# Binding the strands and N-terminal helix of a DUF7480 protein

The surface covered by this binder has three parts: a set of β-strands rich in polar and charged side chains, neighboring loops that carry several aspartates, and a largely hydrophobic N-terminal helix. It belongs to a DUF7480 domain-containing protein from Enterobacterales. The 79-residue minibinder lays its second helix against the strands, and its third along the loops and the target's helix.

Target sequence: MRKYLLAAAVFLLAGCPGPGDRMVPRQSADVVTKGHSVCVVSPLGSEERITAVQINEEQGNALHKTFDDAPVYVARGDCLPVFGFTFSPGKKYSVAYDVKSDSYSSHLVTTEFSTAENASGVISIQPLN

Starting binder, the initial lead: SLLAALPRILEIVMQSYETMQAAVEVMLKDYQARIARRKGHMRRFRHYRRLHLRASRYLARTIRRLFLAHLAIWILEND

Predicted complex (target, then binder):
Amino acid sequence: MRKYLLAAAVFLLAGCPGPGDRMVPRQSADVVTKGHSVCVVSPLGSEERITAVQINEEQGNALHKTFDDAPVYVARGDCLPVFGFTFSPGKKYSVAYDVKSDSYSSHLVTTEFSTAENASGVISIQPLN
Amino acid sequence: SLLAALPRILEIVMQSYETMQAAVEVMLKDYQARIARRKGHMRRFRHYRRLHLRASRYLARTIRRLFLAHLAIWILEND
Repeated sequence: MRKYLLAAAVFLLAGCPGPGDRMVPRQSADVVTKGHSVCVVSPLGSEERITAVQINEEQGNALHKTFDDAPVYVARGDCLPVFGFTFSPGKKYSVAYDVKSDSYSSHLVTTEFSTAENASGVISIQPLN
Repeated sequence: SLLAALPRILEIVMQSYETMQAAVEVMLKDYQARIARRKGHMRRFRHYRRLHLRASRYLARTIRRLFLAHLAIWILEND
């Protein structure tokens, strides 16, 4: 009895999960390999540009870079720049780009993936659960 | 035994996809605000600071929801 009352109260305090809770729109990007490199495939429209990037390696290195004064345009289908960040096999990564359009509204282009090493010793992309 | 479960629950919360995405947004906006302040771009600083505060409130709600949900599950499953 008591634990069911406590669990019910805890669920009520958690509130309703809902898709409208996000403050800033997000857009997932595909990730592929090109040669020995990781490529985050640009989903950007023609008037969109990135002004910042964050790359996090689980329990490892991070890269943070802003370029508000020199925004970068990347054609849809091309690789988003990683600014010299080195991806290692067997790691979990989170990549985010801040994207601007003409109206100063912002959204994020994000991707999360794991890396592995294929039989040739070349980095490969594994989808996350 | 709630105290023994808290580190485990917090670990699960930090691995949540939604929490990870929200944390990335918070960190990015914080960094953008800091750089704008260092460069003296006060309009950009106020803009990114506002976005950072908004993202932080969202992150806090997401963590609270996830933590309470896992705590409720833990209460139901433990003796």

Every structure and binding effect here is a computed estimate, presumably reasonable but never measured.

## Helix 2 and the strand surface

The first candidate is Met20→Leu, at a helix 2 methionine that rests against target Glu112. The computed result is much weaker binding. No reliable bound arrangement emerges, so we can only suspect that the shorter, branched leucine fits less well than flexible methionine.

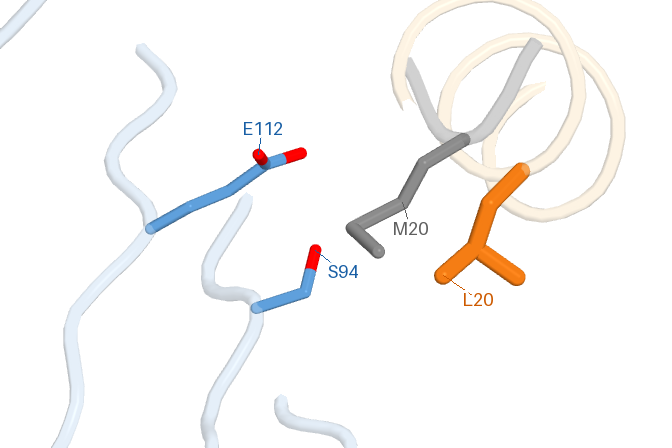
Met20→Leu overlaid on the earlier pose, with the old side chain gray, the new one orange, and target Ser94 and Glu112 blue. Throughout, dashed lines are the polar contacts of just the one model drawn; some don't hold up in repeat predictions, and the text doesn't count them.

Binder Leu28 lies against target Gln54 and shares a backbone hydrogen bond with it. Following Leu28→Phe, the complex is predicted to be far less stable. The binder's placement becomes uncertain, perhaps because the ring is too bulky to sit between helix and strand.

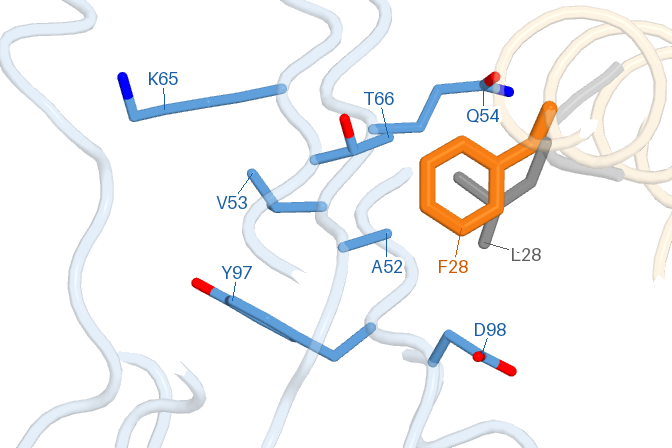
Leu28→Phe overlaid on the earlier pose, near target Ala52, Val53 and Gln54.

Lys29→Glu + Tyr48→Arg changes a lysine salt-bridged to target Asp98 and a helix 3 tyrosine that touches and hydrogen-bonds to target Asp68. If both are introduced, binding is expected to weaken sharply. The new contacts cannot be assigned. Repulsion between Glu29 and the target's Asp98 is plausible, but either replacement could be responsible.

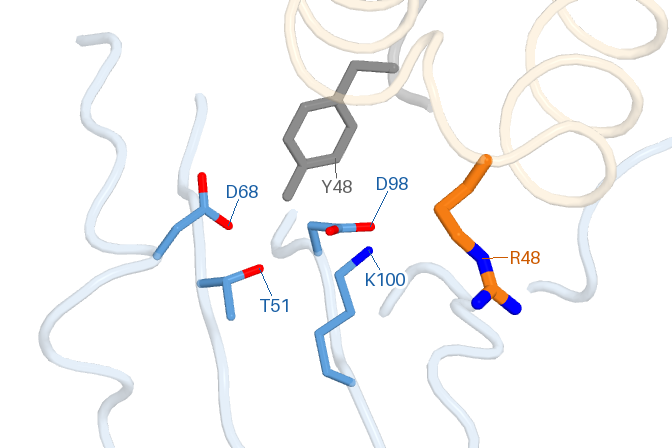
Tyr48→Arg overlaid on the earlier pose, near target Thr51, Asp68, Asp98 and Lys100.

Lys29→Arg changes only the partner of target Asp98. The thing to know about this replacement is that it greatly strengthens the predicted interaction, making this candidate the current lead. The salt bridge persists, and arginine's longer reach and broad guanidinium group may give it better geometry. Other contacts shift too: binder Val24 now meets target Gln54 and Ser94, while binder Met20 leaves target Glu112.

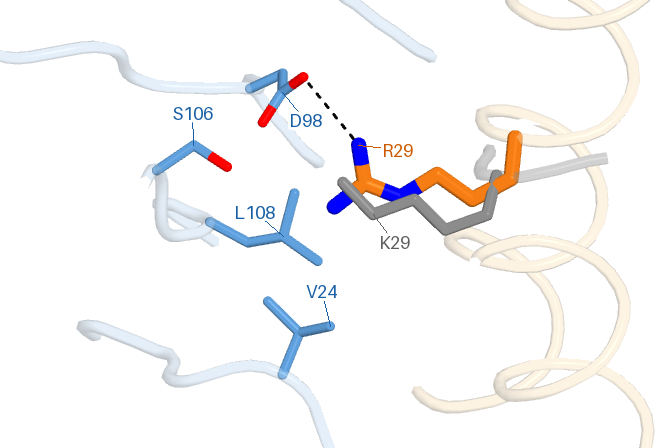
Lys29→Arg with target Val24, Asp98, Ser106 and Leu108.

## Helix 3 along the target's helix

Binder Leu68 sits against target Val10, Leu13 and Ala14. The Leu68→Tyr variant is modelled to bind about as tightly as the current lead, and is not kept. Tyrosine covers the same three residues, suggesting that this patch accepts a ring without rewarding it.

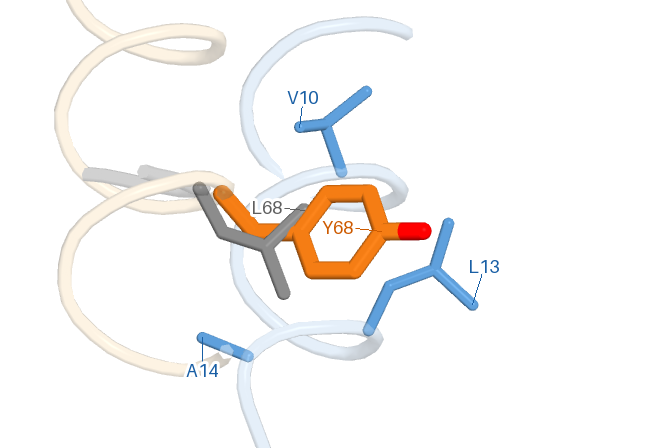
Leu68→Tyr with target Val10, Leu13 and Ala14.

Phe67→Ile replaces a binder residue with no persistent target contact. Computed binding is essentially unaltered, and the lead stands. Isoleucine makes no lasting contact either, which probably explains the indifference.

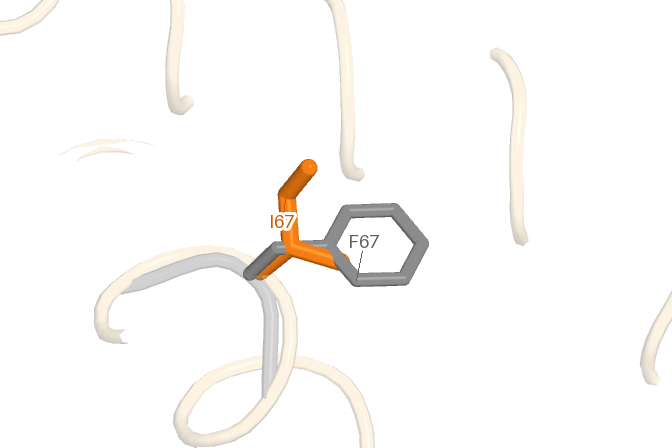
Phe67→Ile, with no target residue close enough to draw.

Binder Ile73 only grazes target Phe11. Following Ile73→Val, the modelled complex is about equally stable, and isoleucine stays. The smaller valine loses that marginal contact, which apparently contributes little.

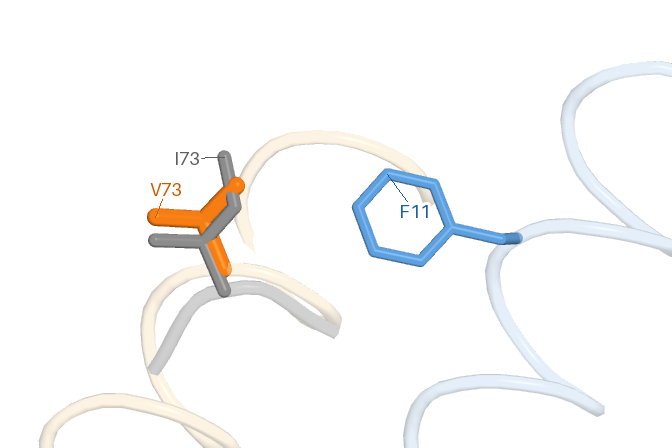
Ile73→Val with target Phe11.

## The strand at target Gln54

Binder Met27 leans on target Gln54. If Met27→Glu is introduced, binding is predicted to improve, and Glu27 joins Arg29 in the current lead. Glutamate keeps the packing and adds hydrogen bonds to target Gln54 and Asn56, while binder Leu28 gains contact with target Val53. The likely lesson is that side-chain amides favor a good hydrogen-bond acceptor over a nonpolar neighbor.

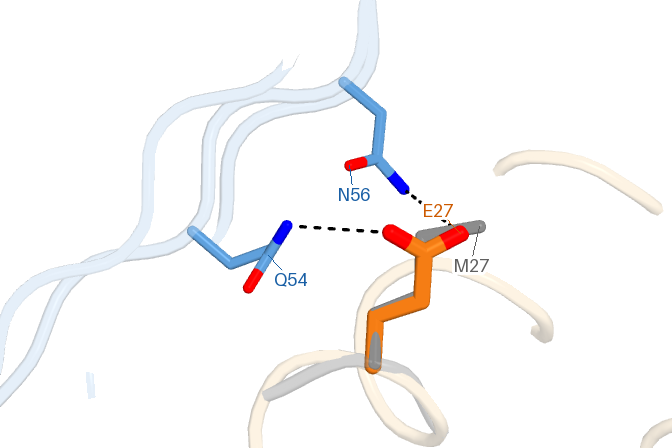
Met27→Glu with target Gln54 and Asn56.

## From the target's loop to its N-terminus

Arg54→Leu + Tyr58→Phe alters an arginine hydrogen-bonded to the backbone of target Arg22 and a tyrosine touching target Met23. The point about this pair is that it leaves the predicted interaction much as it is, so neither is adopted. Leu54 now meets target Met23, and Phe58 meets target Arg22. New packing may offset the lost hydrogen bond, though the two effects cannot be separated.

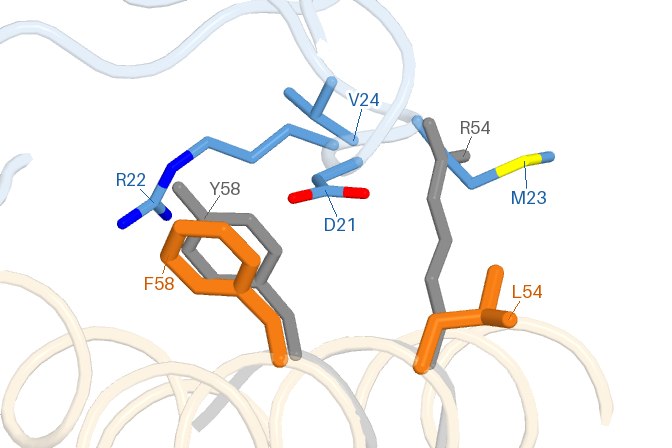
Arg54→Leu + Tyr58→Phe with target Asp21, Arg22, Met23 and Val24.

Binder Leu71 contacts target Val10. The Leu71→Lys variant is predicted to bind less tightly than the current lead. Lysine finds no steady partner, and the distant binder residues Gln15 and Tyr17 lose their hold on target Lys92. A charged group is probably a poor match for the valine's nonpolar surface.

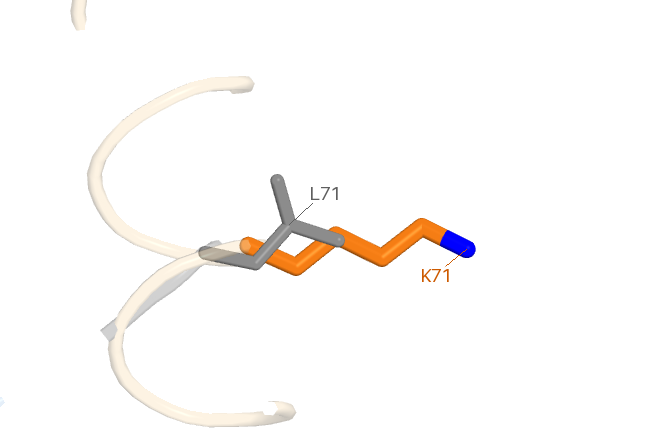
Leu71→Lys, with the old binder overlaid on the new pose and no target residue near enough to draw.

Leu76→Gln changes a leucine that lies against target Tyr4 and Ala7 and has a backbone hydrogen bond with target Lys3. Computed binding is about the same, and the lead is unchanged. Glutamine makes no stable contact, and binder Leu68 and Ala72 also lose some packing. This end of the interface seems to tolerate loosening.

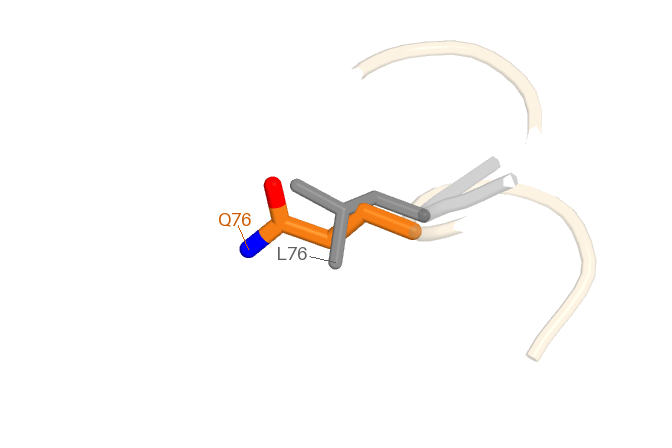
Leu76→Gln, with the old binder overlaid on the new pose and no target residue within drawing range.

## Around target Ala52 and Arg26

Leu28→Ser + Tyr48→His replaces a leucine spanning target Ala52, Val53 and Gln54, and the tyrosine hydrogen-bonded to target Asp68. Following these replacements, the predicted complex is far less stable. Its geometry is unresolved. Serine may leave a gap and histidine may fall short of the aspartate, but neither effect is isolated.

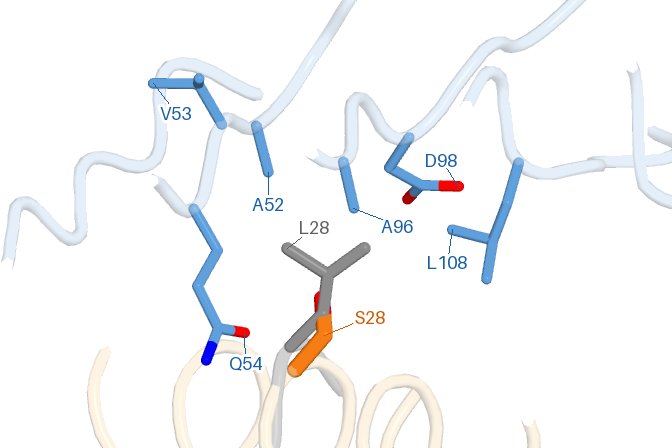
Leu28→Ser with target Ala52, Val53, Gln54 and Ala96.

Binder Gln32 touches target Ala52 and hydrogen-bonds to target Asp98. If Gln32→Asn is introduced, binding is expected to weaken greatly. No dependable docking remains to inspect. Asparagine offers the same amide on a chain one carbon shorter, so reach is the likely issue.

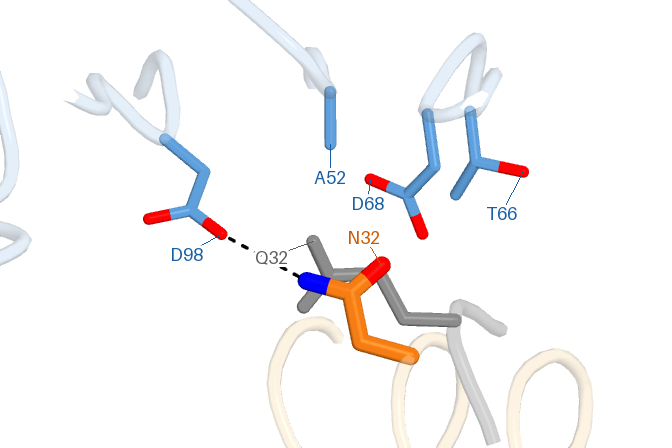
Gln32→Asn with target Ala52, Thr66, Asp68 and Asp98.

Binder Glu25 forms a salt bridge with target Arg26 and rests on target Leu108. The thing to know about Glu25→Thr is that it severely weakens the predicted interaction. The binder has no well-defined placement. Threonine lacks the charge and length of glutamate, and its β-branching suits helices poorly; any of these could matter.

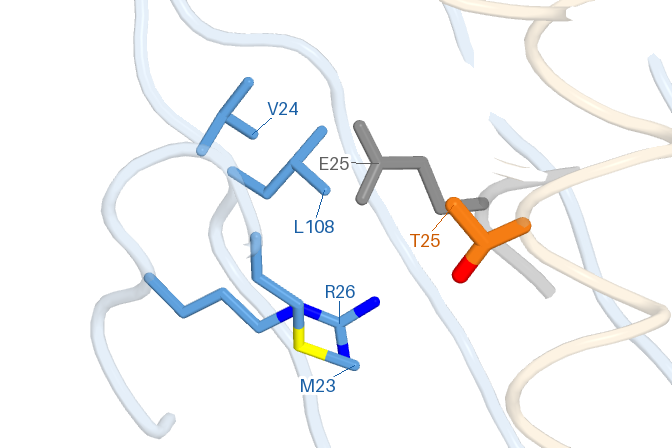
Glu25→Thr overlaid on the earlier pose, near target Arg26 and Leu108.

## The tip and middle of helix 3

Leu76→Arg returns to the leucine beside target Lys3, Tyr4 and Ala7. This variant is modelled to bind about as tightly as the current lead, and is not retained. Arginine has no lasting partner, and binder Arg64 and Leu68 lose contacts with the target's helix. As with glutamine, the packing at this tip appears dispensable.

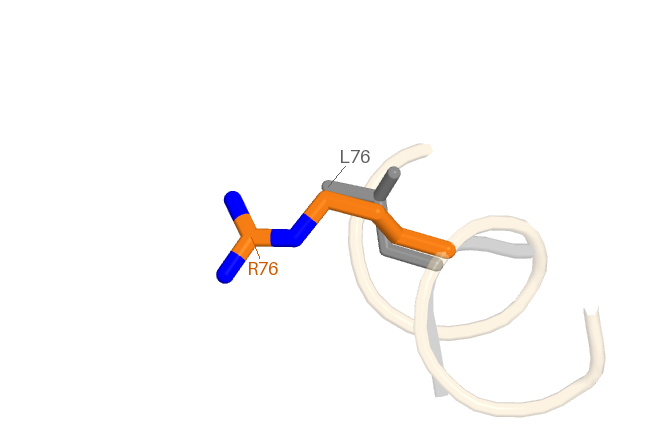
Leu76→Arg, with the old binder overlaid on the new pose and no target residue close enough to show.

Arg57→Glu reverses the charge of a residue salt-bridged to target Asp21. Computed binding is roughly unaltered, so arginine stays. Glutamate does not engage the target, but binder Tyr58 gains contact with that aspartate. This may compensate, or the bridge may simply be worth little.

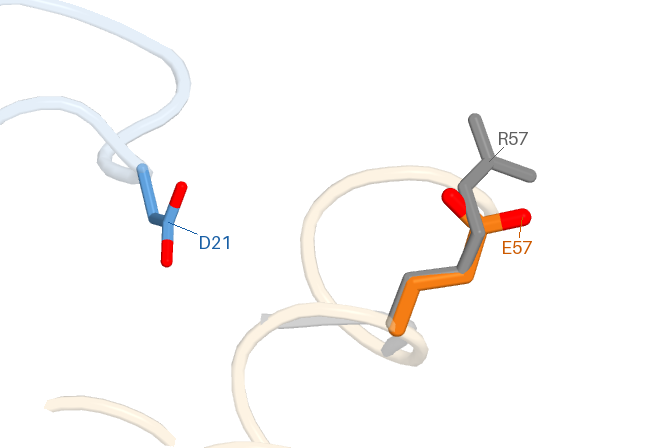
Arg57→Glu with target Asp21.

## Charged residues on the strands

Binder Arg29 pairs with target Asp98. Following Arg29→Thr, the complex is predicted to be much less stable. No trustworthy binding geometry results. With arginine ahead of lysine and threonine faring badly, this position appears to need a long, positive side chain.

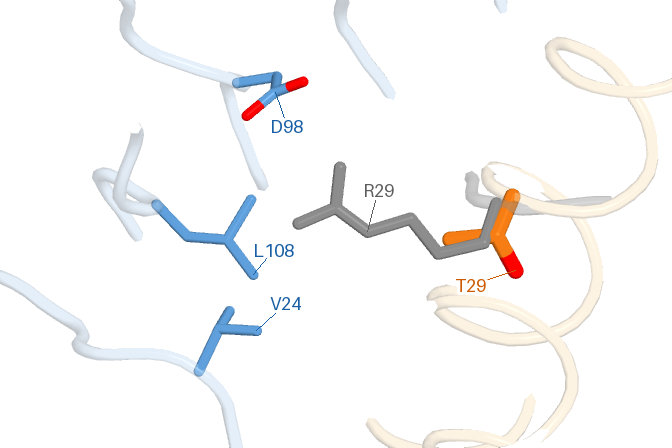
Arg29→Thr overlaid on the earlier pose, near target Val24, Asp98 and Leu108.

Met20→Arg + Val24→Gln changes neighbors one helical turn apart. In the current lead, the methionine lies along target Lys92, Tyr93 and Ser94, with a backbone hydrogen bond to the serine, and the valine touches target Gln54, Ser94 and Ala96. If both replacements are introduced, binding is predicted to improve, and this candidate takes the lead.

Arg20 forms a salt bridge with target Glu112. Gln24 hydrogen-bonds to target Arg26, makes a backbone hydrogen bond with target Gln54 and still touches target Ala96. Binder Glu27 and Tyr31 gain hydrogen bonds to target His64, although contacts with target Lys92 and Phe113 are lost. Better polar complementarity is the likely reason, with the credit belonging to the pair.

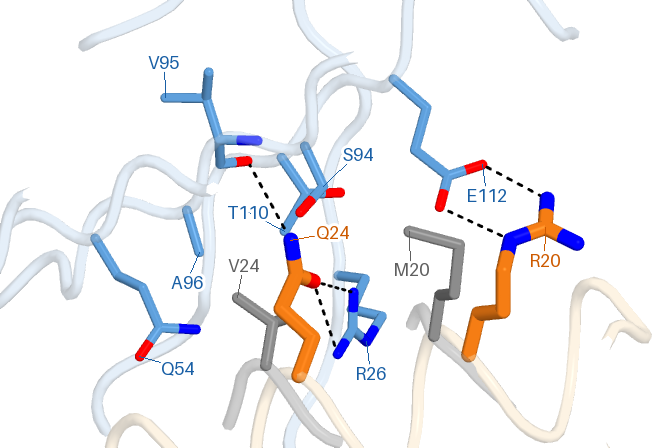
Met20→Arg + Val24→Gln with target Arg26, Gln54, Ser94, Ala96 and Glu112.

## The whole interface

The best design overall carries Met20→Arg + Val24→Gln + Met27→Glu + Lys29→Arg, all in helix 2. It has a confidently modelled interface and is predicted to bind far better than the start.

Final sequence: SLLAALPRILEIVMQSYETRQAAQEVELRDYQARIARRKGHMRRFRHYRRLHLRASRYLARTIRRLFLAHLAIWILEND

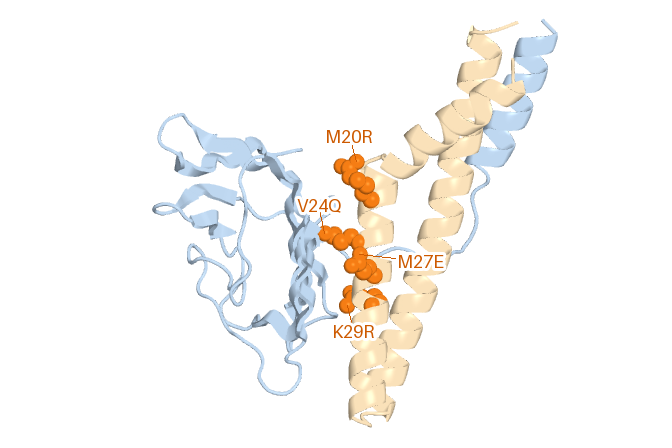
The final complex, with the target pale blue, the binder pale orange and the side chains that differ from the start as orange spheres.

The predictions favor long polar side chains on helix 2, matched to the target's strands: Arg29 for target Asp98, Glu27 for target Gln54 and Asn56, and Arg20 together with Gln24 for target Glu112 and Arg26. They also favor keeping binder Glu25, Leu28 and Gln32. On helix 3, they favor nonpolar Leu71 against target Val10. Binder Tyr48 is prudent to keep, although it is never changed alone, while binder positions 54, 57, 58, 67, 68, 73 and 76 tolerate the replacements tried without benefiting.

The changes to avoid, by these predictions, are shorter side chains at binder positions 25, 29 and 32, leucine at 20, a bulky ring at 28 and a positive charge at 71.